Designing a minibinder against the ribosomal silencing factor RsfS

The target is RsfS from Acidobacteriota, a member of a protein family that keeps the large and small ribosomal subunits from joining.

Target sequence: MQTENQLSEAIEAALDKKAQDAVVVELGDICSFTNYFLICTGTSTRHNQTIADHIQETLKKQGVRPLHIEGHTEGEWILLDYVDFVVHIFSARAREFYDLERLWRAGKRHDARDLIGQRVP

Starting binder, 86 residues: MSIEQRLVLQLGKFLLYLVNRARRRMAEAGSKNEAAKRRLRSAASRIEAVIVEIERSDGSDNERFHERLLDLWDEAWYAIEEAANQ

The predicted pose of the binder on its target:
Amino acid sequence: MQTENQLSEAIEAALDKKAQDAVVVELGDICSFTNYFLICTGTSTRHNQTIADHIQETLKKQGVRPLHIEGHTEGEWILLDYVDFVVHIFSARAREFYDLERLWRAGKRHDARDLIGQRVP
Amino acid sequence: MSIEQRLVLQLGKFLLYLVNRARRRMAEAGSKNEAAKRRLRSAASRIEAVIVEIERSDGSDNERFHERLLDLWDEAWYAIEEAANQ
């Protein structure tokens, strides 16, 4: 399964579980170790865990497993590293606290809903 | 550990993970940009030190740790971007 299809499936899985404010940051050639971040927000730590679990189950059906998972137990910020893209699931508190635009301002932002069902750039 | 302390600790661990992934990618590509390698190695070491400071702290200095981590990330990002343009 190509990176673009995996990312589209991850977005659909997140939205299926009602993830909020889902954005994709395209990193392209300026970040040689990953091409995209998928960033979204749940309403609680348990909701974040549910989103993360559903993404994992959805991609697992296609034989795709993350290289690394961070923060699942606490649930305030969950990272799923799929190599060519990294998923970030935040509580609203964590998303506001971190000033995330500073971390990714070099990347091009997309509304994640615009990338469902079509080739990701 | 307070929620804010846990969050800044997670930021440190996440940024360290990304810096080390960039270092691994440069090694695999056979990069000869020694200045970028040195900067990333330094950033990784300094982020590791901040993580230890956070773990030992009483939770009263989380904004300072946050800003230090973001500054170290800016340094690492500059090195990653410079190496990509080589």
């Amino acid at each position: 399964m190509q990176t673009e299809n995996q990312l589209s499936e991850a977005i659909e899985a997140a939205l299926d579980k009602k993830a909020q404010d889902a954005v994709v940051v395209e990193l392209g050639d300026i970040c040689s170790f990953t091409n995209y971040f998928l960033i979204c927000t749940g309403t609680s730590t348990r909701h974040n865990q549910t989103i993360a679990d559903h993404i994992q189950e959805t991609l697992k059906k296609q034989g795709v497993r993350p290289l690394h998972i961070e923060g699942h137990t606490e649930g305030e910020w969950i990272l799923l590293d799929y190599v060519d893209f990294v998923v970030h699931i935040f509580s609203a508190r964590a998303r506001e606290f971190y000033d995330l635009e500073r971390l990714w301002r070099a990347g091009k932002r997309h509304d994640a809903r615009d990338l469902i069902g079509q080739r990701v750039p | 550990m307070s929620i804010e302390q846990r969050l800044v600790l997670q930021l440190g661990k996440f940024l360290l993970y990304l810096v080390n992934r960039a270092r691994r990618r440069m090694a695999e590509a056979g990069s000869k940009n020694e200045a970028a390698k040195r900067r990333l190695r330094s950033a990784a070491s300094r982020i590791e030190a901040v993580i230890v400071e956070i773990e030992r702290s009483d939770g009263s200095d989380n904004e300072r740790f946050h800003e230090r981590l973001l500054d170290l990330w800016d340094e690492a990002w500059y090195a990653i971007e410079e190496a990509a343009n080589q």

The site spans a sheet surface bearing the target's Trp77, Leu79 and Asp81, loops carrying Phe33 and Tyr98, and a short helix with Arg102 and Leu103. The binder meets it with its first and third helices. All structures here, and all verdicts on whether a mutation strengthens, weakens or maintains binding, are computed rather than measured. Each step starts from the template, the best design so far.

1. What happens with tyrosine in place of Leu11, alanine in place of Phe14, and lysines in place of Leu18 and Arg25? The modelled interface deteriorates sharply, and the template stays. These first-helix residues lay against the target's Trp77, Tyr98, Leu79, His88 and Phe33, with Arg25 bonding to the target's Ser32 backbone. The variant cannot be placed reliably, so its contacts are unknown. Lost hydrophobic packing is a plausible cause, though no single mutation can be blamed.

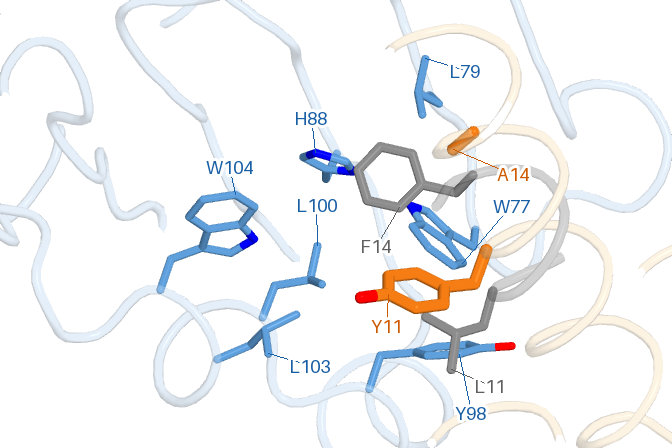
Tyrosine in place of Leu11 and alanine in place of Phe14, with old side chains gray, new ones orange, and target residues including Trp77, Leu79 and Tyr98 blue. In every panel, a dashed line is a polar contact in that particular model; some don't hold up in repeat predictions, and the text doesn't count them.

2. How does the binder fare with lysine in place of Arg6, tryptophans in place of Leu7 and Gln10, and isoleucine in place of Arg21? The set is expected to hurt and is dropped. Lys6 makes no lasting contact, Trp7 keeps much of leucine's packing, and Trp10 gives up a hydrogen bond to the target's Trp77 backbone. Ile21 still touches the target's Phe33 but loses arginine's backbone hydrogen bonds and salt bridge to Asp81. These polar losses may share the blame.

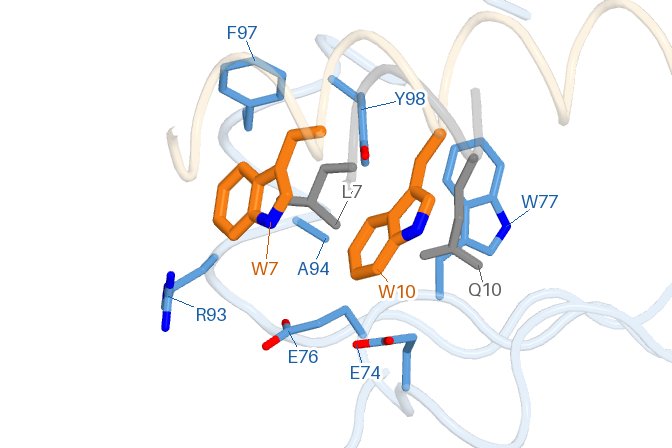
Tryptophans in place of Leu7 and Gln10, near the target's Glu74, Trp77 and Tyr98.

3. Does phenylalanine in place of Tyr17, in the first helix, matter? Predicted binding is about the same, so tyrosine stays. Removing the hydroxyl ends a hydrogen bond to the target's Asp81, and contact with its His68 also goes, suggesting that neither contributes much here.

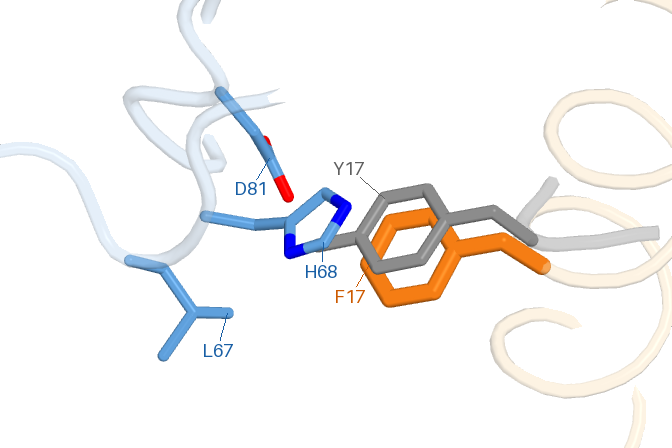
Phenylalanine in place of Tyr17, beside the target's His68 and Asp81.

4. What about valine in place of Glu4, near the start of that helix? By the model, this design is less likely to bind, and glutamate remains. Glu4 only grazed the target's Phe97, whereas valine rests against it, so the contacts do not explain the decline.

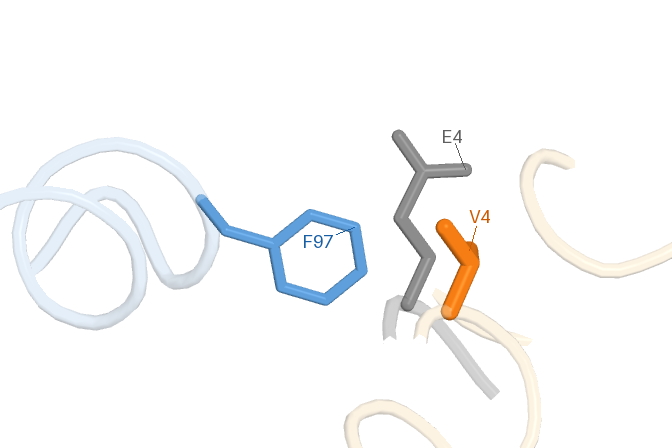
Valine in place of Glu4, beside the target's Phe97.

5. In the third helix, what does serine in place of Asp74 do? The modelled interface holds level, and the template is unchanged. Aspartate formed a salt bridge with the target's Arg102, while serine finds no regular partner. The binder's Glu67 and Asp71 also pair with that arginine and may cover the loss.

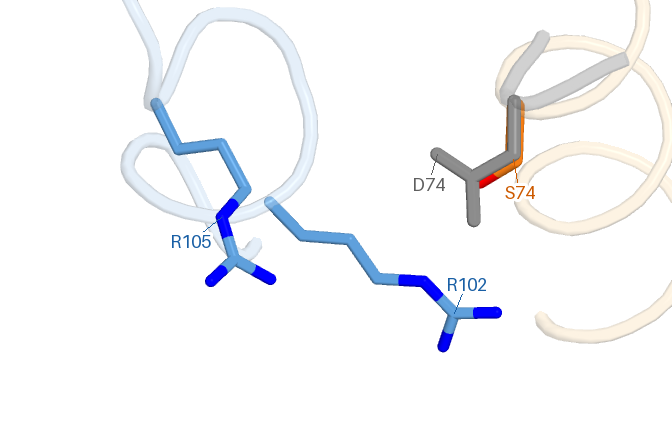
Serine in place of Asp74, near the target's Arg102 and Arg105.

6. Would arginine in place of Lys13 make a difference? It is expected neither to help nor to hurt, and is not adopted. This first-helix position stays positively charged, and neither side chain engages the target consistently.

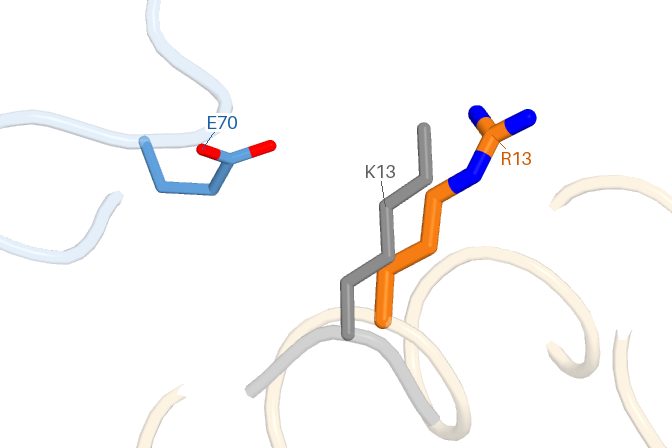
Arginine in place of Lys13, near the target's Glu70.

7. And valine in place of Ala22, farther along the helix? The prediction hardly moves, so alanine is retained. Both residues lean on the target's Phe33, and the extra methyl groups find no new partner.

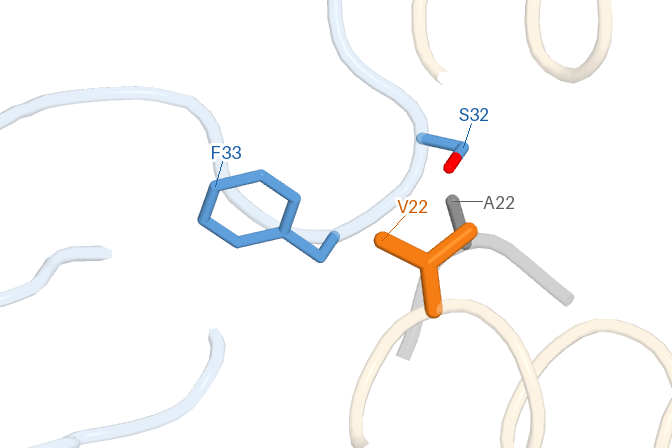
Valine in place of Ala22, beside the target's Ser32 and Phe33.

8. What follows from methionine in place of Val8, leucine in place of Gln10, lysine in place of Trp73 and isoleucine in place of Ala84? The modelled interface deteriorates, and none is kept. Met8 gains a backbone hydrogen bond to the target's Tyr98, and Ile84 reaches its loop around Cys31. However, positions 10 and 73 lose their hydrogen bonds to the target backbone at Trp77 and Leu103, and third-helix contacts with the target's Arg102 fall away. The losses apparently outweigh the gains.

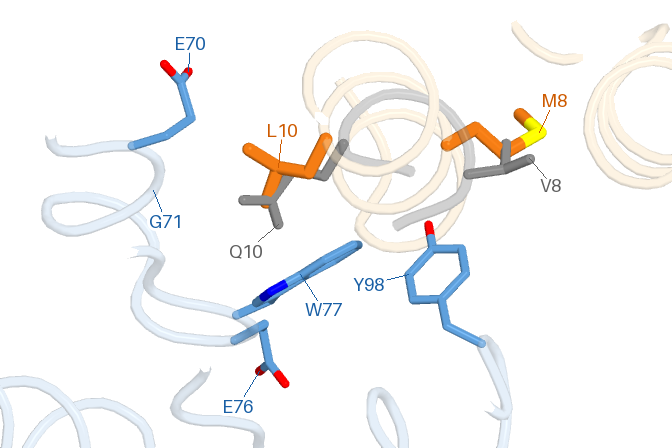
Leucine in place of Gln10 and methionine in place of Val8, near the target's Trp77 and Tyr98.

9. How about tryptophan in place of Glu67, in the third helix? By the model, binding is about as likely as before, and the template stands. Glutamate formed a salt bridge with the target's Arg102, which the indole merely brushes. The binder's Asp71 loses its bridge too, again suggesting that these charge pairs are dispensable.

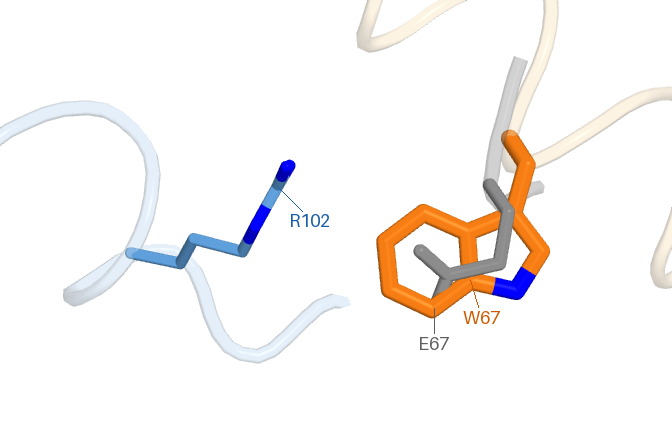
Tryptophan in place of Glu67, near the target's Arg102.

10. What does arginine in place of Tyr17 do? The modelled interface improves greatly, and this design becomes the template. Arginine stays against the target's His68 but lacks tyrosine's contacts with Asp81. Nearby, the binder's Phe14 now reaches the target's Phe37 and Val86, and Gln10 meets the target's Glu70. Since phenylalanine was neutral, dropping the hydroxyl is unlikely to be the reason. A flexible, positive side chain may suit this acidic neighbourhood and let the helix settle, although Arg17 forms no persistent salt bridge.

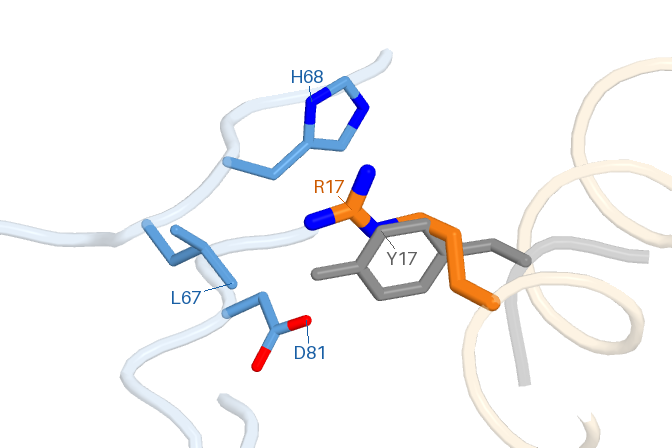
Arginine in place of Tyr17, beside the target's His68 and Asp81.

11. Does glutamate in place of Asp74 change anything? Expected binding is essentially unaltered, and aspartate stays. In this template it pairs with the target's Arg102 and Arg105, while the longer glutamate pairs only with Arg105. As with serine, the position seems tolerant.

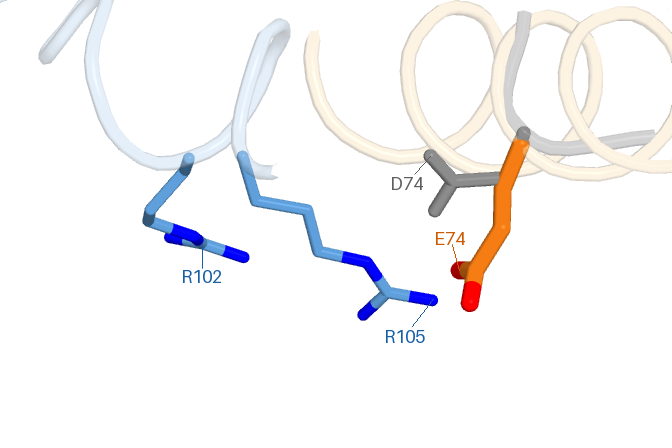
Glutamate in place of Asp74, near the target's Arg102 and Arg105.

12. What comes of tyrosine in place of Glu4, isoleucines in place of Leu7 and Leu18, and methionine in place of Trp73? Together they are expected to hurt, so all are discarded. The isoleucines preserve the leucines' contacts. Tyr4 trades a salt bridge with the target's Arg93 for packing against Phe97 and Tyr98. Met73 scarcely reaches the target's Leu103, where tryptophan covered both it and Phe33. Positions 4 and 73 are the likelier causes, but this step cannot separate them.

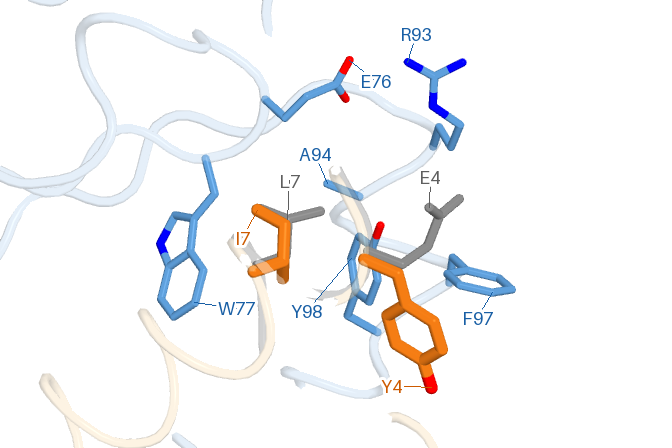
Isoleucine in place of Leu7 and tyrosine in place of Glu4, near the target's Trp77, Arg93, Phe97 and Tyr98.

13. Where do methionine in place of Leu18, valine in place of Ser31, glutamate in place of Ala49 and valine in place of Ile80 lead? The design is more likely to bind, by the model, and all four enter the template. Met18 keeps leucine's contact with the target's Phe33 and extends to Val86, while Val80 stays on Phe33. Val31, in a loop, skims the target's Cys31, and second-helix Glu49 has no stable target partner. Methionine's flexible reach may suit this hydrophobic patch, but the credit belongs to the group.

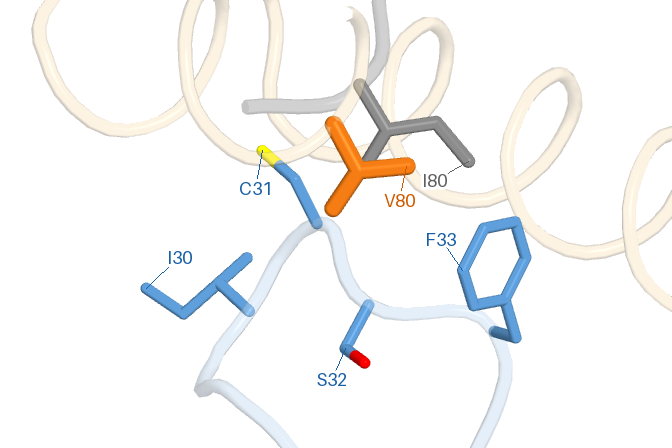
Valine in place of Ile80, beside the target's loop from Ile30 to Phe33.

14. What is the effect of alanine in place of His66, in the third helix? It is expected to help and is carried forward. Both side chains touch the target's Tyr98. With alanine, the binder's Phe14 regains the target's Val86 and Leu70 meets the target's Leu103, although Glu67 loses its salt bridge. The smaller residue perhaps lets the hydrophobic face seat more closely.

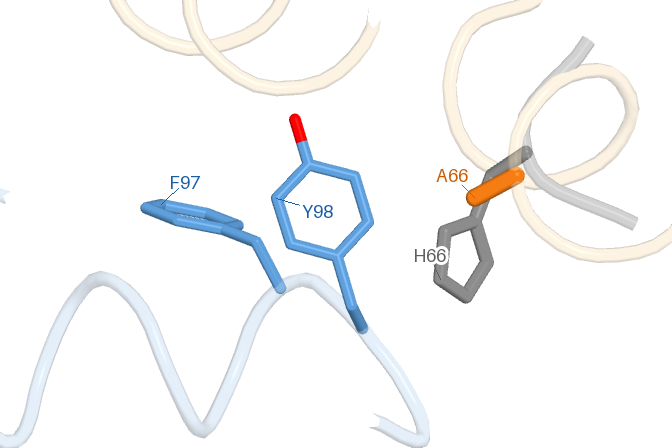
Alanine in place of His66, beside the target's Phe97 and Tyr98.

15. One turn along, how does glutamate in place of Leu70 fare? The design is far less likely to bind, by the model, and leucine stays. Leucine nestled against the target's Asp99, Arg102 and Leu103, with a backbone hydrogen bond to Arg102. Glutamate retains only Leu103, and the binder's Asp71 and Asp74 lose their bridges to Arg102. Partly burying a charge near the target's Asp99 is probably costly, even with an arginine close by.

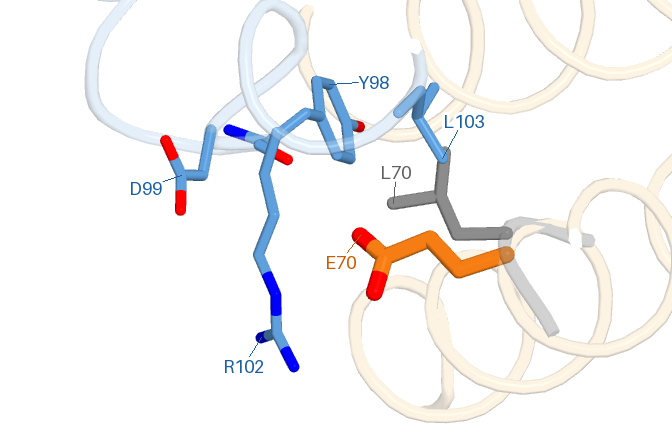
Glutamate in place of Leu70, among the target's Asp99, Arg102 and Leu103.

16. What of alanine in place of Arg41, in the second helix? The modelled interface is much the same, and the template keeps arginine. Neither residue has a sustained contact with the target, which fits the outcome.

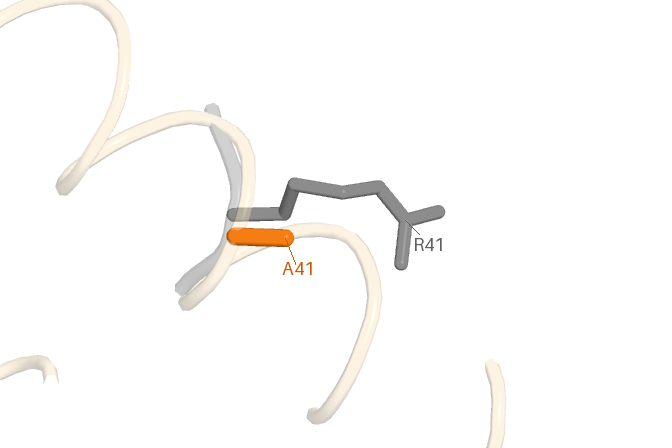
Alanine in place of Arg41, with no target residue near enough to draw.

17. Will leucine in place of Val31 shift the prediction? It leaves expected binding about level and is not taken up. The longer loop residue settles against the target's Cys31, which valine only skimmed, but this contact seems to add little.

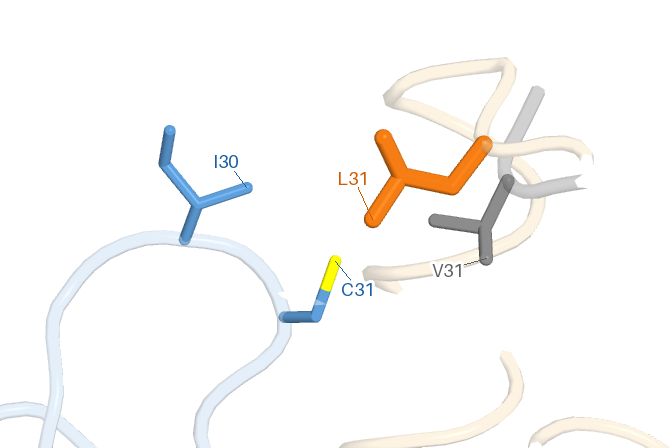
Leucine in place of Val31, beside the target's Ile30 and Cys31.

18. What happens with leucine in place of Trp73? The modelled interface deteriorates, so tryptophan remains. Leucine still meets the target's Phe33 and Leu103, but the hydrogen bond to the Leu103 backbone is gone. The binder's Trp77 also parts from the target's Trp104 and Gly107. The indole likely supplies both a hydrogen-bond donor and the bulk to position the third helix.

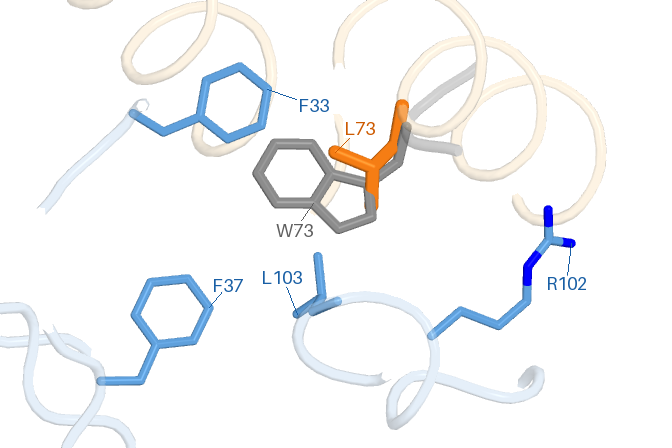
Leucine in place of Trp73, near the target's Phe33 and Leu103.

19. And how does valine in place of Leu70 compare? This mutation is expected to hurt and is set aside. Valine touches the target's Arg102 but loses Asp99, Leu103 and the backbone hydrogen bond. Taken with the larger penalty for glutamate, this suggests that the position needs both nonpolar character and leucine's reach.

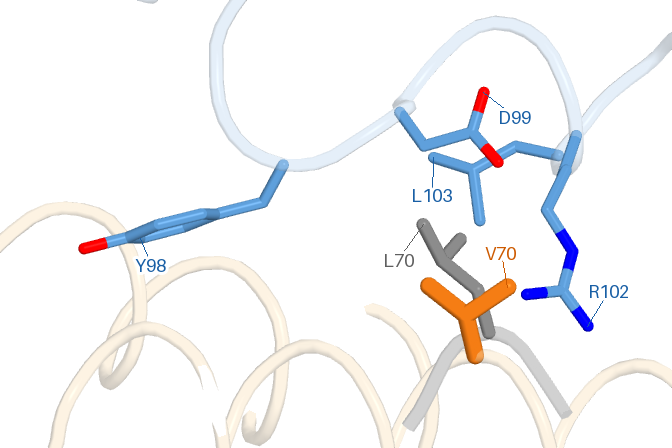
Valine in place of Leu70, among the target's Asp99, Arg102 and Leu103.

The best design is the template from step 14, which by the model is far more likely to bind than the start and has a confidently predicted interface. It carries the new residues Arg17, Met18, Val31, Glu49, Ala66 and Val80.

Final sequence: MSIEQRLVLQLGKFLLRMVNRARRRMAEAGVKNEAAKRRLRSAASRIEEVIVEIERSDGSDNERFAERLLDLWDEAWYAVEEAANQ

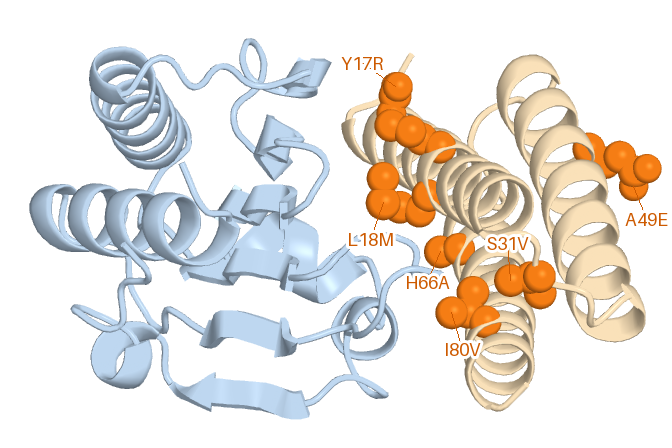
The final complex, with the target pale blue, the binder pale orange and side chains that differ from the start as orange spheres.

What, then, does RsfS want from a binder? The predictions favor a hydrophobic face edged with polar contacts. On the first helix, Leu7, Leu11, Phe14 and Met18 cover the target's Tyr98, Trp77, Leu79, Val86 and Phe33. Beside them, the binder's Gln10 and Arg21 bond to the target backbone, though neither was tested alone. Position 17 favors arginine over an aromatic ring, and position 4 glutamate over valine.

On the third helix, the predictions favor a small residue at 66, leucine at 70 against the target's Arg102 and Leu103, and tryptophan at 73 for both packing and hydrogen bonding. Individual salt bridges from binder positions 67 and 74 appear optional. The changes to avoid, by the model, are an acidic or shorter side chain at 70, loss of the indole at 73, and wholesale replacement of the first helix's hydrophobic centre with small or polar residues.